Designing a nanobody against a DUF2267 protein

The target is a DUF2267 domain-containing protein from Nostocales, an order of cyanobacteria. The site is a largely helical surface in the latter half of the chain shown.

Target sequence: MEYEQFLDAASQLPFIPDRETADAAVKAVLGILASKLDEEQAHQLTDNLPEPLNYQRLHSHQARKLPISADEYIAVICEQFKLDDIQASELIQETLRVTKEAVKDKIQELTSRLPADWSALIEAA

The binder is a 125-residue nanobody, numbered sequentially rather than by an antibody scheme.

Starting sequence: QVQLVESGGGSVQAGGSLRLSCAASGSRLSRYIFGWFRQAPGKEREGVAALIAATGSTYYADSVKGRFTVSLDNAKNTVYLQMNSLKPEDTALYYCAARLLFLSPRLESEKFHYWGQGTQVTVSA

Modelled complex:
Amino acid sequence: MEYEQFLDAASQLPFIPDRETADAAVKAVLGILASKLDEEQAHQLTDNLPEPLNYQRLHSHQARKLPISADEYIAVICEQFKLDDIQASELIQETLRVTKEAVKDKIQELTSRLPADWSALIEAA
Amino acid sequence: QVQLVESGGGSVQAGGSLRLSCAASGSRLSRYIFGWFRQAPGKEREGVAALIAATGSTYYADSVKGRFTVSLDNAKNTVYLQMNSLKPEDTALYYCAARLLFLSPRLESEKFHYWGQGTQVTVSA
Repeated sequence: MEYEQFLDAASQLPFIPDRETADAAVKAVLGILASKLDEEQAHQLTDNLPEPLNYQRLHSHQARKLPISADEYIAVICEQFKLDDIQASELIQETLRVTKEAVKDKIQELTSRLPADWSALIEAA
Repeated sequence: QVQLVESGGGSVQAGGSLRLSCAASGSRLSRYIFGWFRQAPGKEREGVAALIAATGSTYYADSVKGRFTVSLDNAKNTVYLQMNSLKPEDTALYYCAARLLFLSPRLESEKFHYWGQGTQVTVSA
């Protein structure tokens, strides 16, 4: 799986204006996901992802202090990229779809310790 | 993007049954929450039932619990509302609706982005 596939998926969305925005969006979506995971699961995720999607870039110490729901995930993306909730949902769902392709059958283990709203969001992608 | 077309409305006497159908078309229907809403003359639109396509989880308004059942036929991409033990107060225009976001199974109409045209249900005493 190449990083260009993540950028291509995000760039196909009509509200993503350029590759620089697609790059920022993919990193934001996956950075929040990685921050919900414990250290072991975050490594499991990033070990299956292409550069620049590595553990050091995606796993934020500070985000783990504040529990964030799947609704709040969408709200953060809305605010950061000036999107409405439909657009933010589409961006998150497309990025997660490509992520599931990259991690394949390991997705079940990755989501096993997540709250039900997060697990369902990822399963729906 | 999803398109929704309701059918199955009609007139029935109190105590009777009807099944409404909502044919859904579009890509990646597993990403959607489908809802049934209704609006009686002079009243605000209210949520009746919801189904999370990815998990099969359902949610019902208190006024219809035990009488109404929402289901999804994945092979036909059709959402059903089975309405049993109908009462005159169930008389309304019924709408199928969809949203992308997997969240709390709340029946808030302002959160749903895609709507069908509606189908009339009339329950006579």

All structures and outcomes here are computed predictions, not laboratory measurements. Each trial edits the incumbent, the best design so far, and is compared with it. The first incumbent is the starting design, which has no reliably modelled position on the target.

1. What happens with Ser30Gly in the binder's CDR1? It is predicted to impair binding. Glycine removes a hydroxyl and loosens the backbone, but neither design docks convincingly, so no contact explains the result. The starting design stays.

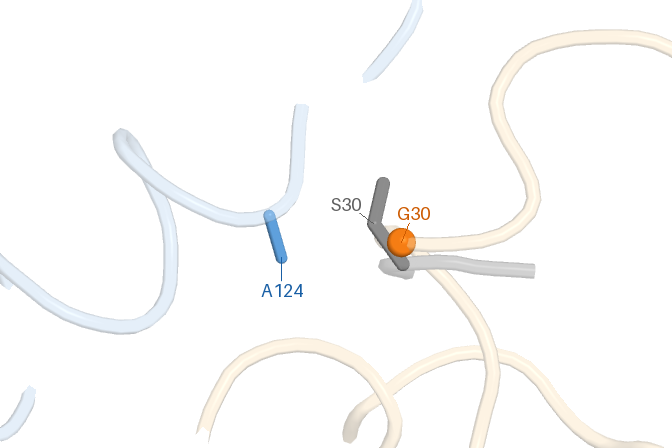
Ser30Gly near target Ala124, with the old side chain in gray, the new in orange and target residues in blue. The close-ups each come from a single predicted structure, whose polar contacts are dashed; a bond that most other predictions lack is treated as absent in the text.

2. How does Arg31Asn, next along CDR1, fare? This edit is predicted to impair binding and is dropped. A long, positive side chain becomes short and neutral, with the nanobody's placement still uncertain.

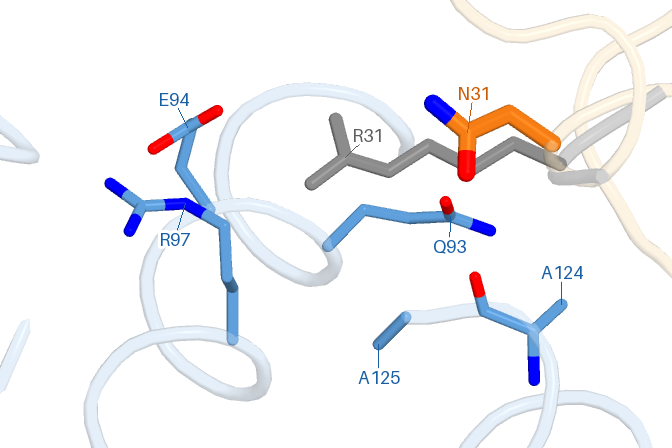
Arg31Asn with target Gln93, Glu94 and Arg97.

3. What about Arg31Met + Leu101Trp, in CDR1 and CDR3? Together they are predicted to impair binding. Trading a charge for a nonpolar chain and adding a large ring yields no dependable pose, and neither edit is kept.

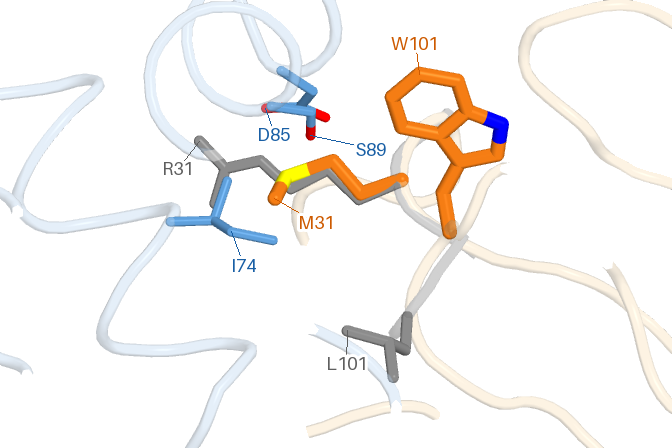
Arg31Met + Leu101Trp with target Ile74, Asp85 and Ser89, the old binder laid onto the new pose.

4. What does Phe102Ile do in CDR3? It is predicted to impair binding, so phenylalanine stays. A flat aromatic ring gives way to a smaller, branched group, but there are no trustworthy contacts to compare.

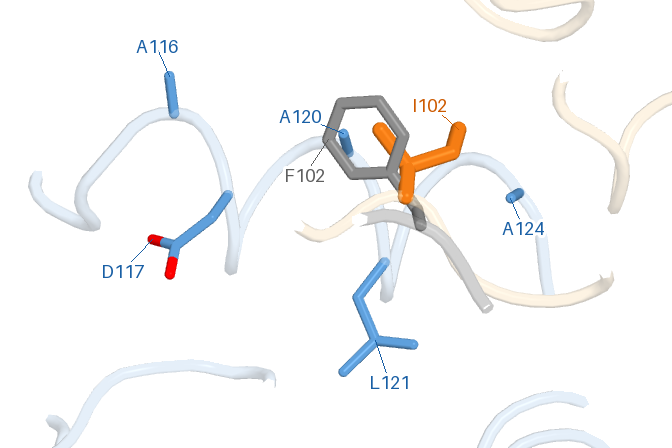
Phe102Ile with target Asp117, Ala120 and Leu121.

5. How does Ser30Asp + Arg31Lys compare? The pair is predicted to impair binding and is discarded. Lysine preserves the positive charge while aspartate adds a negative one beside it; docking remains unresolved.

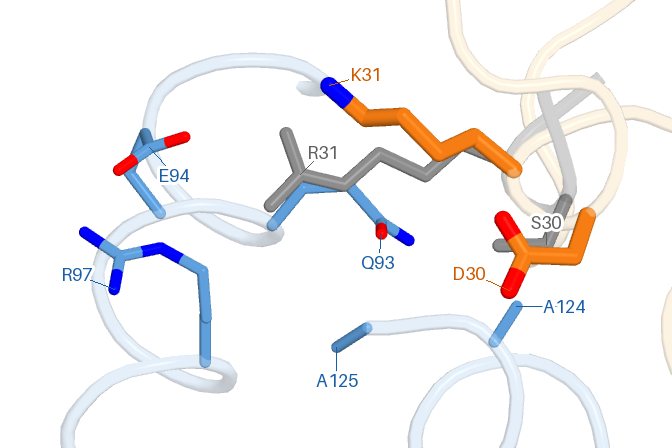
Ser30Asp + Arg31Lys with target Gln93, Glu94, Arg97 and Ala124.

6. What follows from Ser30Asn? Swapping the hydroxyl for a larger amide is predicted to impair binding. With no settled pose, the cause is unclear, and serine remains.

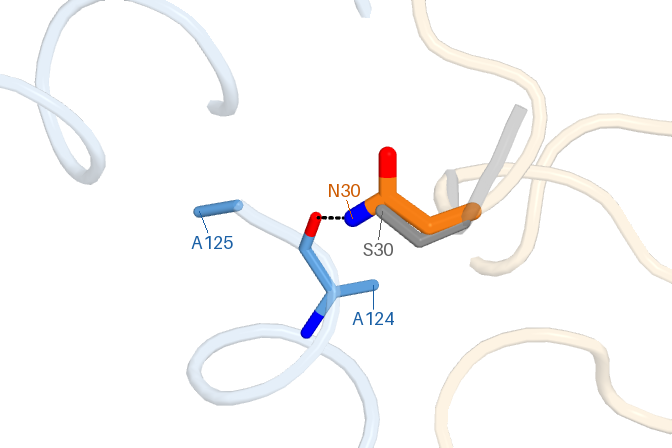
Ser30Asn with target Ala124 and Ala125.

7. And Arg31Asn + Leu101Glu? These edits are predicted to impair binding. They make the binder more negative, which might suit this acidic target poorly, though no reliable contacts support that inference. The starting design is still the incumbent.

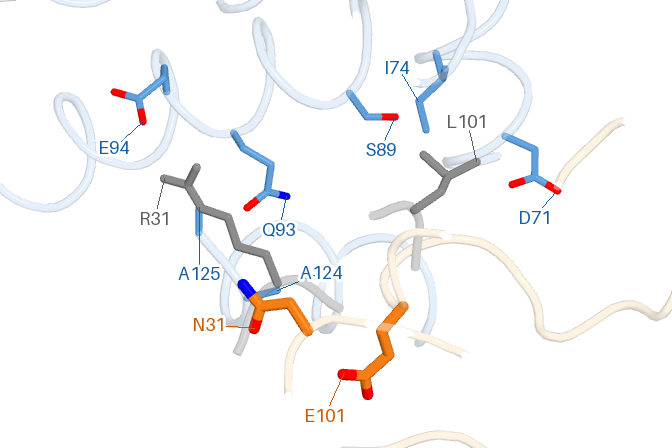
Arg31Asn + Leu101Glu with target Asp71, Ile74, Gln93 and Glu94.

8. What happens with Leu100Tyr in CDR3? It is predicted to improve binding greatly, and becomes the incumbent. The nanobody, unplaced with leucine, now has a defined pose. Tyr100 rests against target Ile86, Ser89 and Glu90 and hydrogen-bonds to Glu90. Tyrosine plausibly suits this mixed patch because its ring can cover nonpolar surface while its hydroxyl can pair with a carboxylate.

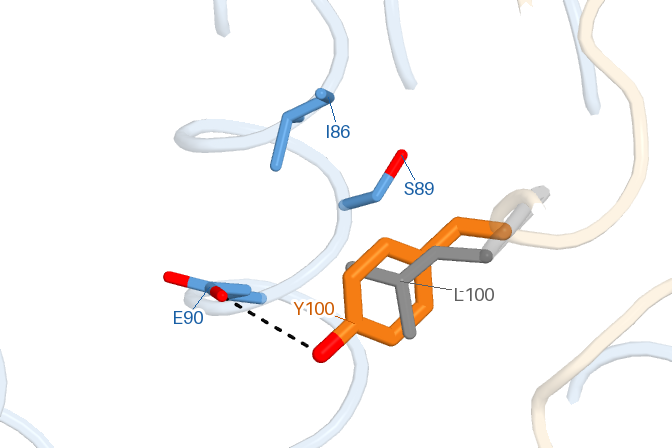
Leu100Tyr with target Ile86, Ser89 and Glu90.

9. How does Ala54Val + Leu103Phe, in CDR2 and CDR3, fare? The pair is predicted to improve binding by a wide margin, and both edits carry forward. Ala54 touched only target Ala124, whereas valine also reaches Ala120 and Glu123. Leu103 lay against target Ile74 and Asp85; phenylalanine instead meets Ala70, Asp71, Asp117, Ala120 and Leu121, keeping the backbone hydrogen bond to Asp71.

Elsewhere, binder Arg99 gains a salt bridge to target Asp85, and binder Phe102 gains contact with target Asp71. The binder's Thr55 and Leu101 lose their packing against target Ala120, and its Arg31 loses a hydrogen bond to the backbone of target Gln93. Larger nonpolar groups probably cover the alanine-rich surface better, but the credit cannot be divided between the edits.

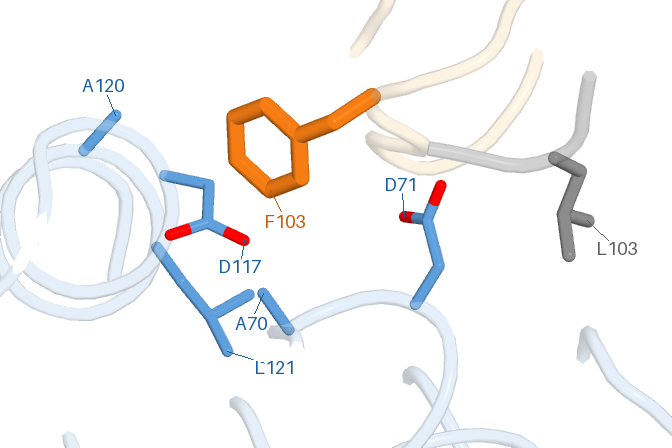
Leu103Phe with target Ala70, Asp71, Asp117, Ala120 and Leu121, the old binder laid onto the new pose.

10. What about Val54Ser + Phe102Leu? This combination is predicted to impair binding severely and is rejected. Val54 lay against target Ala120, Glu123 and Ala124, and Phe102 against Asp71 and Ile74; the variant has no credible pose. Shrinking both side chains, and making one polar, may remove too much packing, though either edit could be responsible.

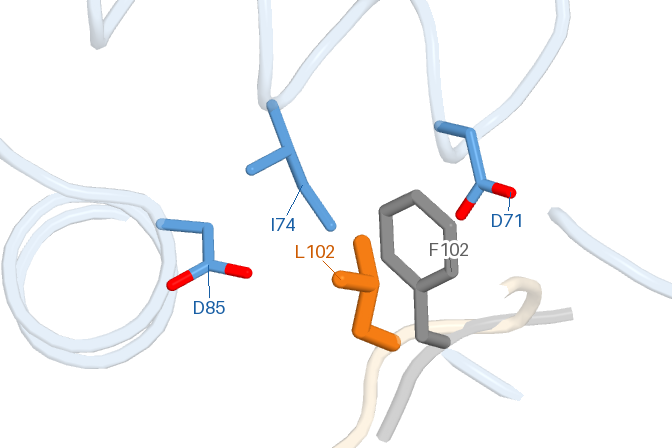
Phe102Leu with target Asp71, Ile74 and Asp85.

11. What does Tyr114His do at the end of CDR3? It is predicted to impair binding, so tyrosine stays. Tyr114 only grazes target Glu90, and histidine makes no consistent contact. So small a difference explains little; tyrosine may also help support the loop.

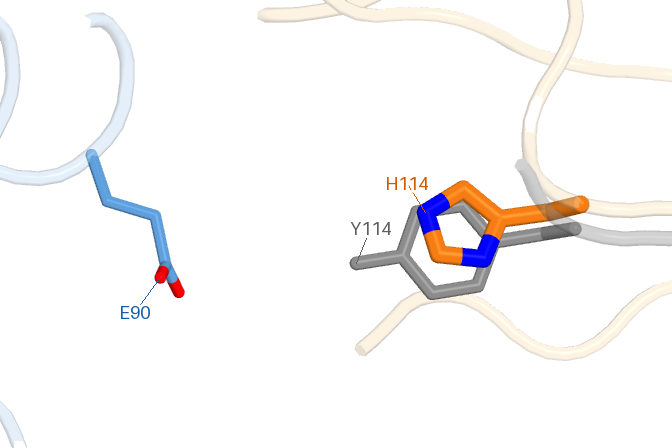
Tyr114His with target Glu90.

12. How does Phe102Trp + Pro105Ser, both in CDR3, compare? The pair is predicted to improve binding and becomes the incumbent. Tryptophan sits against target Asp71 and Ile74, as phenylalanine did, while neither proline nor serine at 105 holds a lasting contact. The contacts therefore leave the gain unexplained. A broader ring or a more flexible loop could contribute.

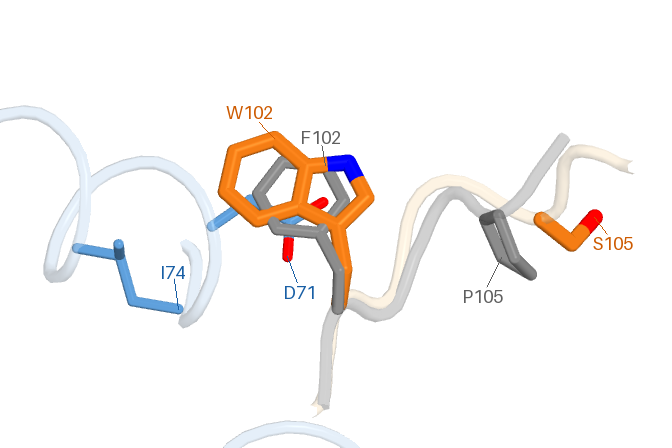
Phe102Trp + Pro105Ser with target Asp71 and Ile74.

13. What follows from Arg31Ile + Thr55Pro, in CDR1 and CDR2? They are predicted to impair binding sharply and are dropped. Arg31 lies against target Gln93 and forms a salt bridge with Glu94, despite the like charge of target Arg97 nearby. Isoleucine keeps only the Gln93 contact, and binder Arg28 loses its packing against Arg97. Position 55 just brushes target Ala120 either way. The lost salt bridge is a likely cost, although proline could also strain CDR2.

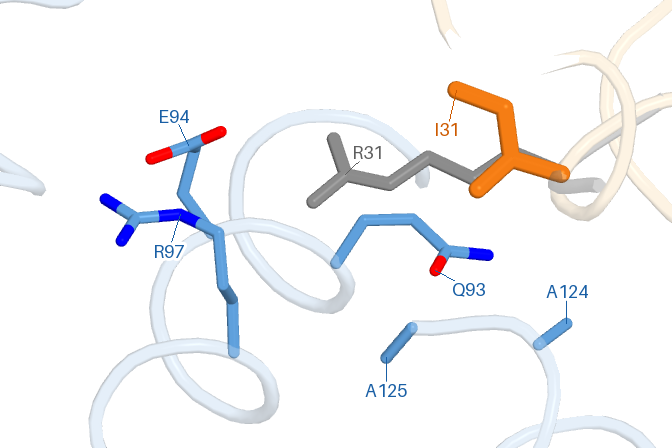
Arg31Ile with target Gln93, Glu94 and Arg97.

14. And Arg31Val + Phe103Arg? A large drop is the result: the pair is predicted to impair binding, and the incumbent stands. The nanobody no longer docks reliably. Valine cannot form the salt bridge to target Glu94, and arginine puts a charge where Phe103 covered target Ala70, Asp71, Asp117 and Ala120. Despite those aspartates, the spot may prefer a ring, but the two effects cannot be separated.

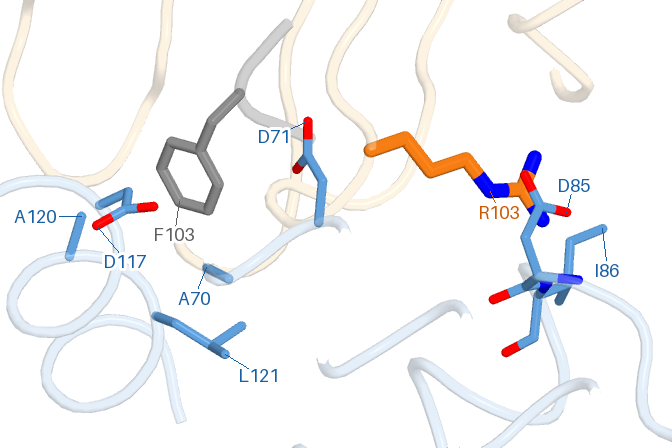
Phe103Arg with target Ala70, Asp71, Asp117 and Ala120, the variant laid onto the earlier design's pose.

15. What happens with Arg31Trp? It is predicted to impair binding greatly and is not kept. Tryptophan touches target Gln93 and Ala124, hydrogen-bonding to Gln93 and the Ala124 backbone, but gives up arginine's salt bridge to Glu94. Binder Arg28 bridges to Glu94 instead and loses its packing against target Arg97, while binder Trp102 gains a hydrogen bond to target Asp71. These additions do not compensate, suggesting that arginine's reach and charge matter specifically at position 31.

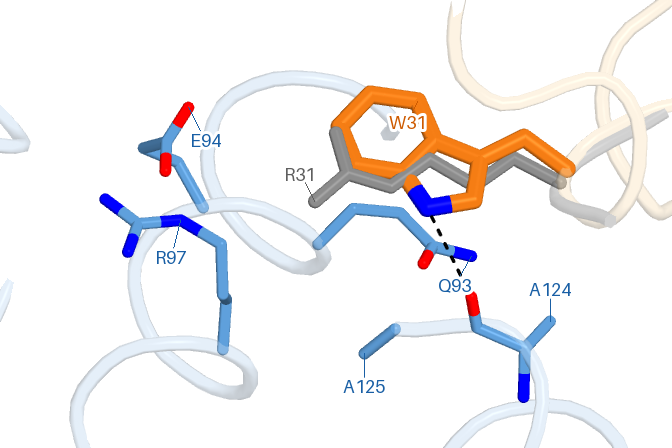
Arg31Trp with target Gln93, Glu94, Arg97 and Ala124.

The best design overall comes from trial 12 and carries Ala54Val + Leu100Tyr + Phe102Trp + Leu103Phe + Pro105Ser. It has a confidently modelled interface and is predicted to bind far better than the start.

Final sequence: QVQLVESGGGSVQAGGSLRLSCAASGSRLSRYIFGWFRQAPGKEREGVAALIAVTGSTYYADSVKGRFTVSLDNAKNTVYLQMNSLKPEDTALYYCAARYLWFSSRLESEKFHYWGQGTQVTVSA

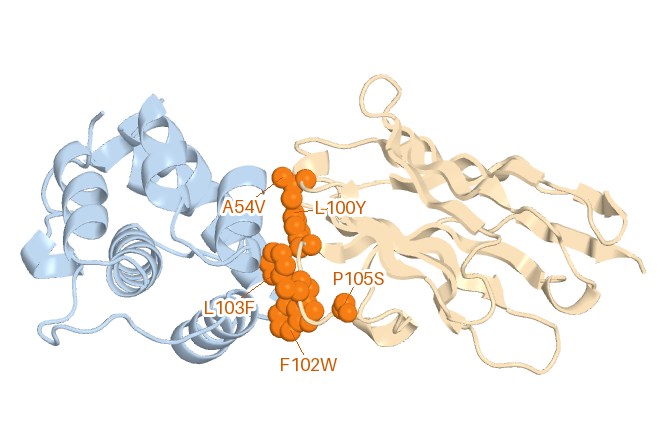
The whole final complex, with the target in pale blue, the binder in pale orange and side chains that differ from the start as orange spheres.

The predictions favor an aromatic CDR3 core: binder Tyr100 against target Ile86, Ser89 and Glu90, Trp102 over Asp71 and Ile74, and Phe103 across Ala70, Asp71, Asp117 and Ala120. Of these, only tyrosine's benefit is isolated by a single edit. Nonpolar binder Val54 and Leu101 cover the target's last helix around Ala120.

Around that core, the models favor positive or hydrogen-bonding partners for the target's acids: binder Arg31 for Glu94, Arg99 and His113 for Asp85, and Ser104 for Asp71. Binder Ser30 adds a hydrogen bond to the backbone of target Ala124. The predictions argue against replacing Arg31, Ser30 or Tyr114 with the residues tried and, less certainly because paired edits supply much of the evidence, against shrinking positions 54 and 102 or placing a charge at 103.